# Substitutions in an antibody against oxidative damage protection protein

The target was the bacterial oxidative damage protection protein: MADVTCTRCSTTREGFERPPFPGAIGARVVTEICKDCWGQWLKQQTMLINHYGLNVMDPQARTFLTRNMDAFLFKGGQADDVDTSKQGTITY

The starting antibody Fv, numbered sequentially along each chain, was: VH: QVQLVQSGAEVKKPGASVKVSCKASGYTSRISFINWVRQAPGQGLEWMGDIELKFGLPQYDKKFQGRVTMTRDTSISTAYMELSRLRSDDTAVYYCARHVLSGSDDSTPDVWGQGTTVTVSS VL: DIQMTQSPSFLSASVGDRVTITCRASQGIEGYLAWYQQKPEKAPKRLIYAASNLDSGVPSRFSGSGSGTEFTLTISSLQPEDFATYYCQQYYSDSWTFGQGTKLEIK

Modelled complex:
């Protein structure tokens, strides 16, 4: 019953009943992001951790991951406009 | 042997914008950040924000949100800080400072640029 | 934001003195605290990271201690080149803050 019209993929799909991540990002995920797009972020997160050898207990590594989460889920969910300075998408 | 070389001094009128550059030497495969820190005459250090260099992801202190834009050009290893709607109390030395994610607990600036003096006068 | 408060703001001391500068965080920051030295018209230089780890090339008379909310920088025997302004900085949160600085001058 927890469908959401996902702002990243623009598709109405199953979303979350409770935040899968704490804080304001998690609350926003409940209202805006489907489970499929969250799953894609989790795969991307694992790749970032492994590729860069991140220690996830380090506050600065968590900050890096949170910036990437925000960009991946909410900045990539809209067509990028003329503001290329905010292009945080990861390409591999 | 990493060095940060900043652009030269600027004199601006209130209401203008300034764009300071910070050119880094030395390559690293690790995630790097350029922090921008300013210091008004006779005052302490004030963190303005940073930009993560690999993906170009900025973060701004709330005080500067809406007036500051931090960018980078990876092809010339250069970061930029642009501050708009300048006021006289924006007169300061602006430093860039780099840190890397090390996989350890030393993720704090270890290399600083020489500073760029920005004077805002009517 | 996490507020960082240094004390004293100003300190007058003689060569050879033992000097202690304190830094208090408004909330717990574990050990994510750095100390910087800044001389007039120069960029800051990092002395200590993670509360107690000396950077390469920093003289052993400098030491740092503390965790949580209370931190100290100690200079065991002050040298002429140590007269400078010292800043603490927390890097626990995504919004970094510096202490207001401690100016250390010759008596």
């Amino acid at each position: 019953m927890a469908d959401v019209t996902c702002t990243r993929c623009s598709t109405t799909r199953e979303g979350f009943e409770r935040p899968p991540f704490p804080g304001a990002i998690g609350a926003r995920v409940v209202t805006e992001i489907c489970k499929d797009c969250w799953g894609q972020w989790l795969k991307q997160q694992t790749m970032l951790i492994n590729h860069y050898g991140l220690n996830v207990m380090d506050p600065q590594a968590r900050t890096f991951l949170t910036r990437n989460m925000d960009a991946f889920l909410f900045k990539g969910g809209q067509a990028d406009d003329v503001d290329t300075s905010k292009q945080g998408t990861i390409t591999y | 042997q990493v060095q940060l070389v900043q652009s030269g001094a600027e004199v601006k009128k209130p209401g203008a914008s300034v764009k300071v550059s910070c050119k880094a030497s030395g390559y690293t495969s690790r995630i790097s950040f350029i922090n921008w820190v300013r210091q008004a005459p006779g005052q302490g250090l004030e963190w303005m924000g940073d930009i993560e260099l690999k993906f170009g992801l900025p973060q701004y202190d709330k005080k500067f949100q809406g007036r500051v834009t931090m960018t980078r050009d990876t092809s010339i290893s250069t970061a930029y800080m642009e501050l708009s709607r300048l006021r006289s109390d924006d007169t300061a030395v602006y430093y860039c400072a780099r840190h890397v994610l090390s996989g350890s607990d030393d993720s704090t600036p270890d290399v600083w640029g020489q500073g760029t003096t920005v004077t805002v006068s009517s | 934001d996490i507020q960082m408060t240094q004390s004293p703001s100003f300190l007058s001391a003689s060569v050879g003195d033992r000097v202690t500068i304190t830094c208090r965080a408004s909330q717990g920051i574990e050990g994510y605290l750095a100390w910087y030295q800044q001389k007039p018209e120069k960029a800051p230089k990092r002395l200590i990271y993670a509360a107690s780890n000396l950077d390469s090339g920093v003289p052993s008379r400098f030491s740092g201690s503390g965790s949580g909310t209370e931190f100290t920088l100690t200079i065991s025997s002050l040298q002429p080149e140590d007269f400078a302004t010292y800043y603490c900085q927390q890097y626990y949160s995504d919004s970094w803050t510096f202490g207001q600085g401690t100016k250390l001058e010759i008596k």

None of these antibodies was made or assayed, so every structure and binding effect is a prediction.

## Light-chain CDR3 and heavy-chain CDR3

In the first trial, light-chain Y92L was predicted to bind more tightly than the starting design. Tyr92 had only grazed target Pro59, whereas leucine packed against it as the pose shifted. A branched aliphatic side chain may have fitted the nonpolar proline ring better. This variant became the parent, the design against which further substitutions were judged.

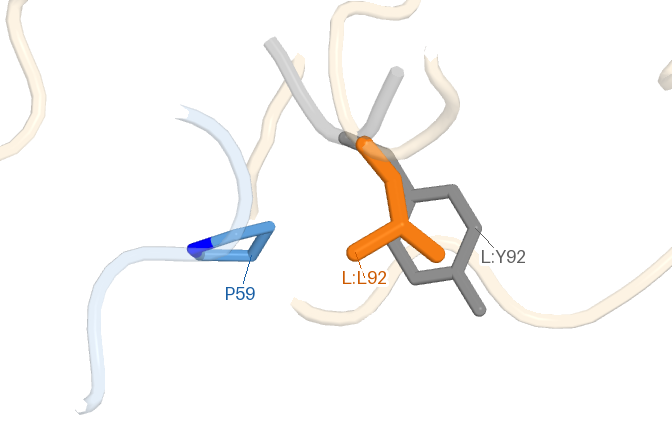
Light-chain Y92L is shown beside target Pro59, with the old side chain gray, the new one orange and the target blue. Throughout, dashed lines are the polar contacts of just the one model drawn; the description keeps to bonds found in a majority of the models.

Heavy-chain S102G left predicted binding about the same and was not kept. The pose moved, but neither serine nor glycine made a lasting target contact from this CDR3 position.

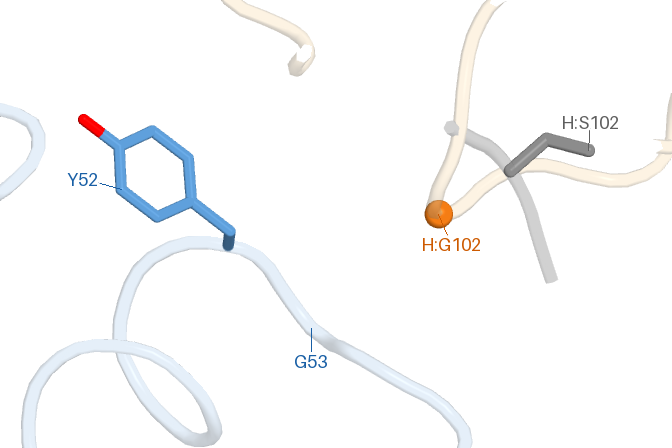
Heavy-chain S102G is shown with target Tyr52 and Gly53.

## Heavy-chain CDR2 and the loops around target Gln60

With heavy-chain K54S, the antibody was predicted to bind more weakly. Lys54, in CDR2, had rested against target Tyr52, while serine only brushed target Tyr52, Val82 and Ile90. It was probably too short to replace lysine's hydrocarbon stem, and new packing between heavy-chain Phe55 and target Ala79 did not compensate.

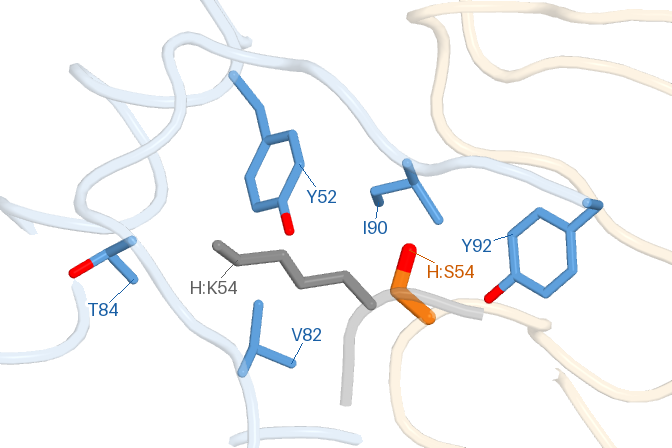
Heavy-chain K54S appears with target Tyr52, Val82, Thr84, Ile90 and Tyr92.

Light-chain Y91L was predicted to bind far more weakly. Tyr91, in CDR3, had formed a backbone hydrogen bond to target Gln60, and the variant could not be placed reliably on the target. Leucine offers the same backbone groups, so that bond alone did not explain the loss.

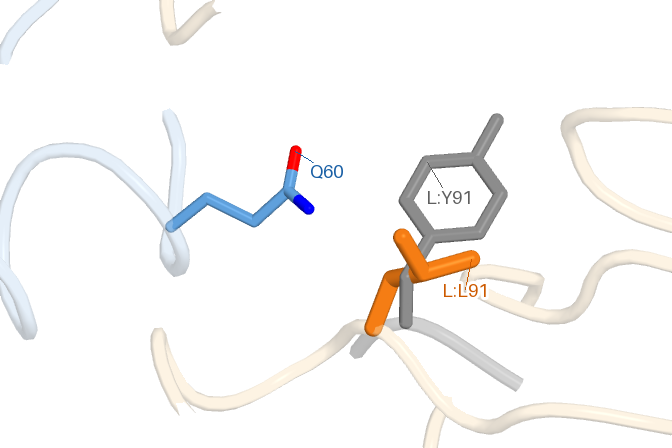
Light-chain Y91L is drawn with target Gln60.

The next trial, heavy-chain P58K, gave a design predicted to bind more weakly. Pro58 had lightly touched target Arg67, and lysine found no stable partner. In the shifted pose, heavy-chain Phe55 gained packing on target Tyr52, but heavy-chain Leu57 lost its backbone hydrogen bond to Arg67. Proline's rigidity may have supported that bond, and a positive charge near arginine may also have been unfavorable.

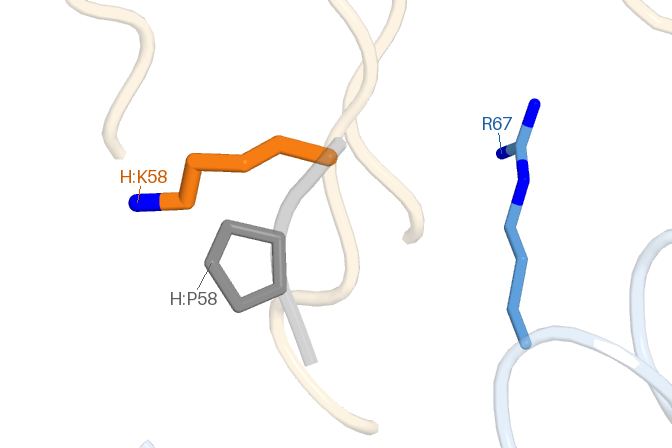
Heavy-chain P58K is shown with target Arg67.

Heavy-chain L101S was predicted to bind much more weakly. Leu101, in CDR3, had nestled against target Gln60, Ala61 and Phe64, and no dependable pose emerged with serine. A small polar side chain presumably could not cover this largely nonpolar patch.

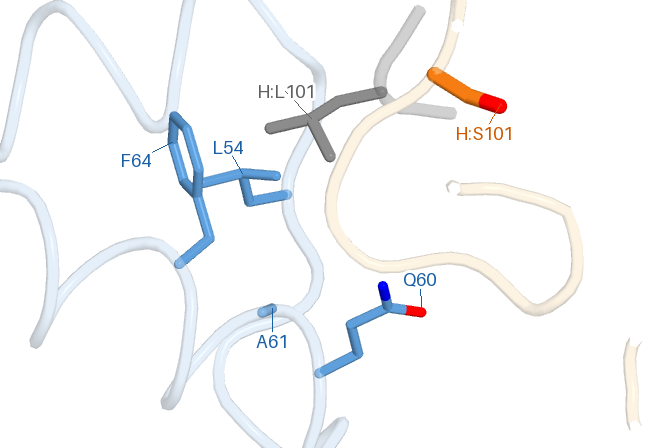
Heavy-chain L101S appears among target Leu54, Gln60, Ala61 and Phe64.

In CDR1, light-chain Y32I weakened predicted binding. Tyr32 had packed against target Pro59, while isoleucine held no steady contact and the pose changed. Aromatic rings often stack well on proline, and isoleucine probably lacked the reach and flat face to do so.

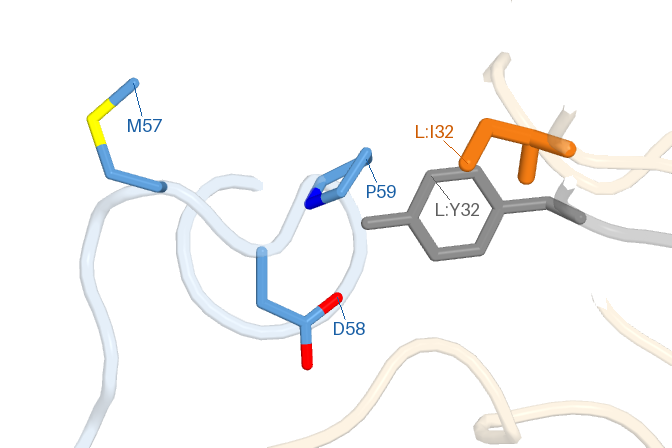
Light-chain Y32I is drawn with target Met57, Asp58 and Pro59.

Light-chain Y91R was predicted to bind about as tightly as the parent and was not adopted. The backbone hydrogen bond to target Gln60 gave way to a glancing contact. As the pose moved, heavy-chain Leu101 lost its packing on target Ala61 and Phe64, as did heavy-chain Ser107 on Gln60. These contacts did not explain why arginine was tolerated when leucine was not.

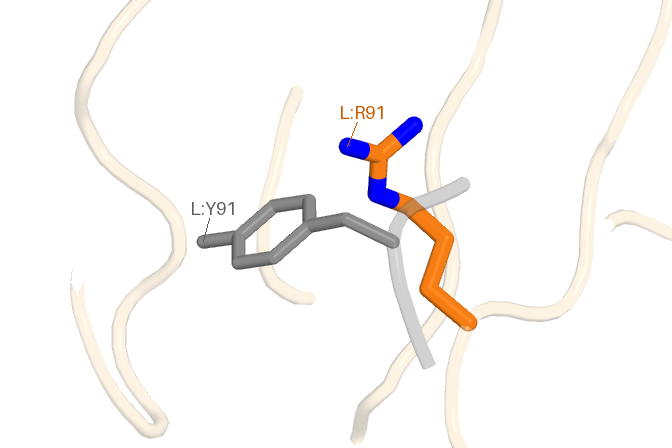
Light-chain Y91R is shown with no target residue near enough to draw.

A trial combining heavy-chain F55W and L57F with light-chain Y91E was predicted to bind far more weakly. In the parent, Phe55 lay against target Leu48, Phe64 and Val82. Leu57 packed on target Arg67 and Asn68 and made a backbone hydrogen bond to Arg67, while Tyr91 made one to target Gln60. The variant had no trustworthy pose. Larger rings may have crowded CDR2, or the new charge may have been unwelcome, but no single substitution could be blamed.

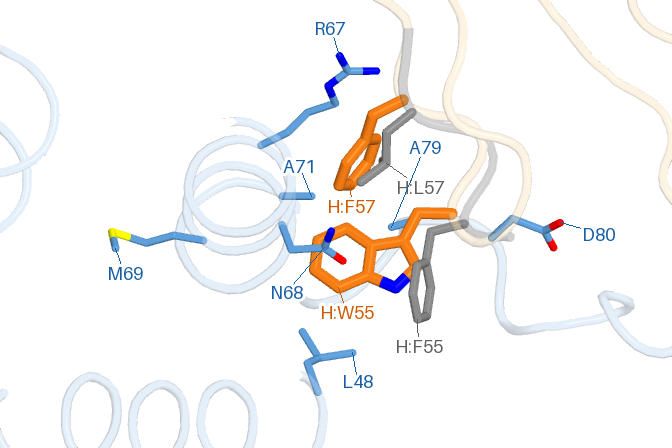
Heavy-chain F55W and L57F are laid onto the parent's pose, with target residues including Leu48, Arg67 and Asn68.

Predicted binding hardly changed with heavy-chain L53N. Neither leucine nor asparagine consistently reached the target from this CDR2 site, and the parent still carried only light-chain Y92L.

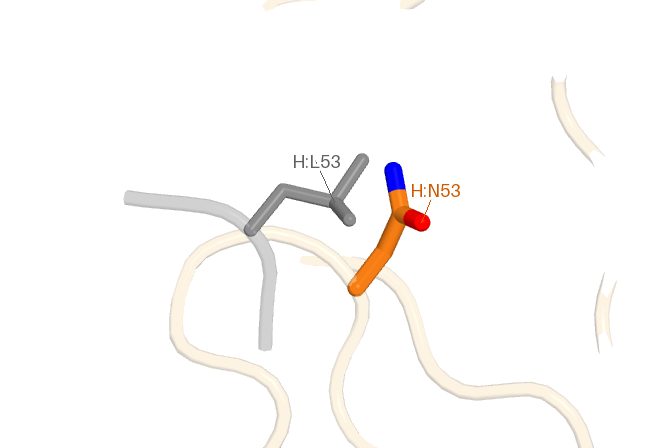
Heavy-chain L53N appears without target residues, none being close enough to draw.

## The heavy-chain loops around target Phe64 and Asn55

Together, heavy-chain I31M, S102G and G103R were predicted to bind more tightly, and all three entered the parent. Met31, in CDR1, kept isoleucine's packing on target Tyr52 and Phe64. In CDR3, Gly102 formed a backbone-to-backbone hydrogen bond with target Asn55, where serine had lacked a partner. Gly103 had only skimmed Asn55, whereas Arg103 packed on target Gly53 and bonded to it backbone to backbone. In the shifted pose, light-chain Trp96 gained a hydrogen bond to target Gln60, and heavy-chain Phe55 lost its packing on Phe64.

Backbone pairing with the target loop was a plausible source of the gain. S102G alone had been neutral, however, and the contributions within the combination were not isolated.

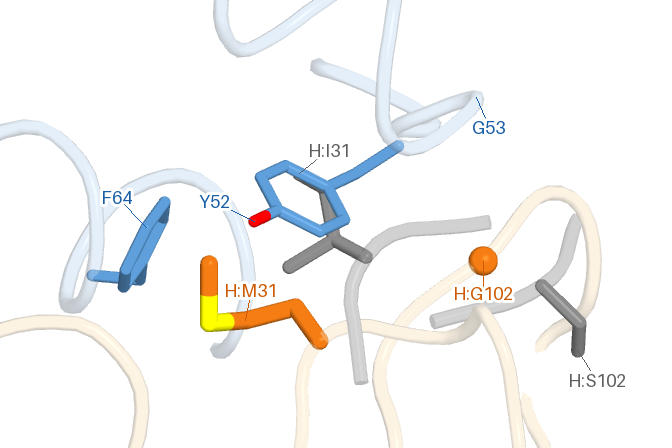
Heavy-chain I31M and S102G are shown with target Tyr52, Gly53 and Phe64.

Against this new parent, heavy-chain F33W was predicted to bind much more weakly. Phe33, in CDR1, had packed against target Phe64, and the tryptophan variant could not be positioned with confidence. The site may have had too little room for a double ring.

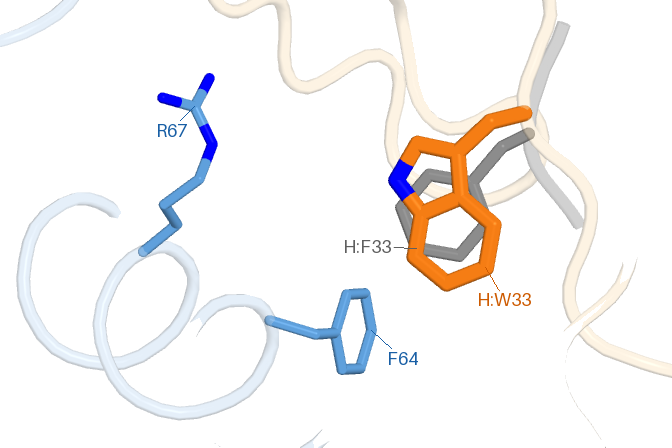
Heavy-chain F33W is drawn with target Phe64 and Arg67.

Heavy-chain H99S made little difference to predicted binding and was set aside. Neither residue steadily engaged the target from this CDR3 position. Heavy-chain Ser107 lost its hydrogen bond to target Asp58, suggesting that this bond mattered little.

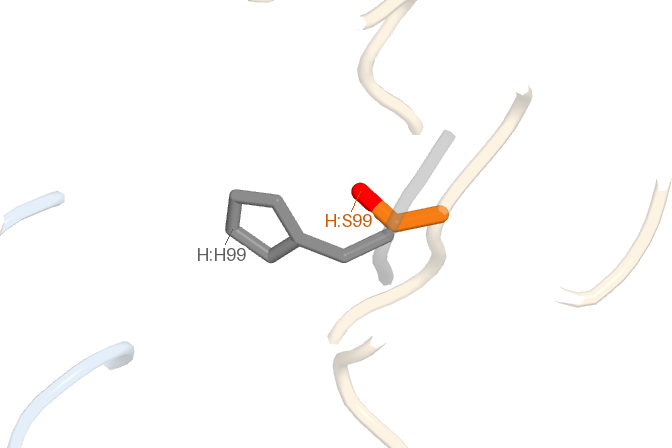
Heavy-chain H99S is shown with no target residue within drawing range.

The heavy-chain F55L variant was predicted to bind far more weakly. Phe55 had packed on target Leu48, Asn68 and Asp80. Leucine instead met target Phe64 and Val82 in an altered pose, and heavy-chain Lys54 gained packing on target Tyr52. These contacts apparently could not replace those of the broad phenyl ring.

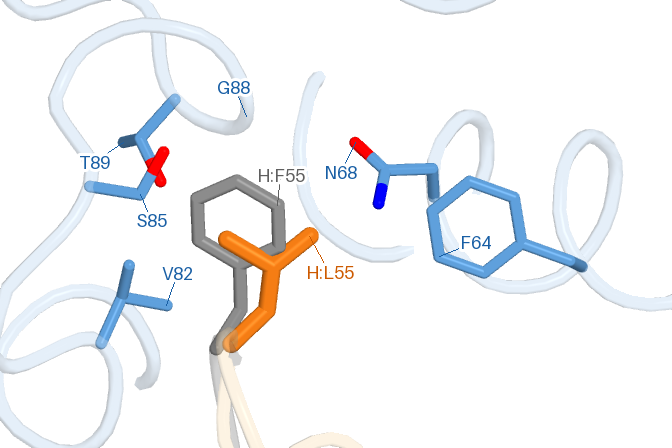
Heavy-chain F55L is shown with the parent laid onto the new pose, near target residues including Phe64, Asn68 and Val82.

Heavy-chain D105P was predicted to bind more tightly and was kept. Asp105 had brushed target Asn55, and proline brushed target Asp58 instead. Hydrogen bonds from heavy-chain Gly102, heavy-chain Ser107 and light-chain Trp96 to target Asn55, Asp58 and Gln60, respectively, were lost, so the contacts did not account for the gain. Proline may have stiffened CDR3 or relieved charge repulsion near Asp58.

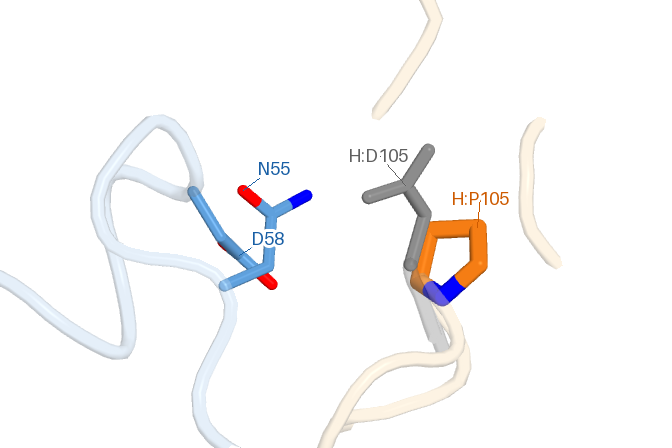
Heavy-chain D105P appears with target Asn55 and Asp58.

## The whole interface

The best design carried light-chain Y92L and heavy-chain I31M, S102G, G103R and D105P. It was predicted to bind far more tightly than the starting antibody, although its interface was modelled with only moderate confidence.

Its sequence was: VH: QVQLVQSGAEVKKPGASVKVSCKASGYTSRMSFINWVRQAPGQGLEWMGDIELKFGLPQYDKKFQGRVTMTRDTSISTAYMELSRLRSDDTAVYYCARHVLGRSPDSTPDVWGQGTTVTVSS VL: DIQMTQSPSFLSASVGDRVTITCRASQGIEGYLAWYQQKPEKAPKRLIYAASNLDSGVPSRFSGSGSGTEFTLTISSLQPEDFATYYCQQYLSDSWTFGQGTKLEIK

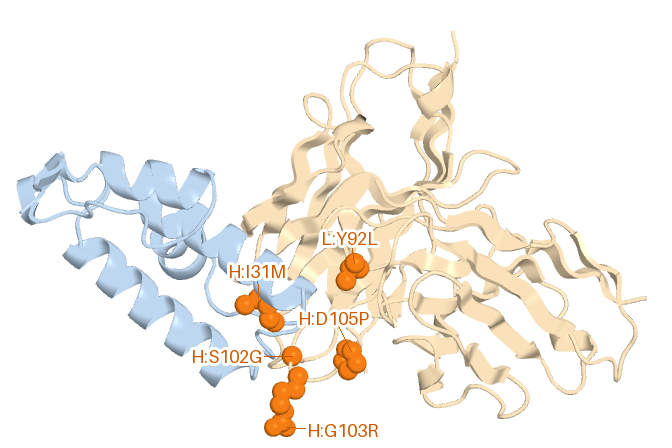
The final complex is shown with the target pale blue, the antibody pale orange and the substituted side chains as orange spheres.

The predictions favored nonpolar cover for target Phe64, supplied by heavy-chain Met31, Phe33 and Leu101, with heavy-chain Phe55 against target Leu48 and Asn68. At target Pro59, they preferred an aromatic ring at light-chain position 32 and leucine at 92. Target Gln60 met light-chain Tyr91, Ser93 and Trp96. Target Arg67 kept a backbone hydrogen bond with heavy-chain Leu57 and a salt bridge with heavy-chain Asp50, which was never varied. Near the target loop from Gly53 to Asp58, the favored heavy-chain CDR3 carried Gly102 and Arg103, adopted together with Met31, and Pro105.

In the heavy chain, the predictions argued against serine at 54 or 101, lysine in place of Pro58, enlarging Phe33 and shrinking Phe55. In the light chain, they disfavored branched aliphatic replacements for Tyr32 and Tyr91. Hydrophobicity alone appeared insufficient, as the size and shape of each side chain also had to suit its site.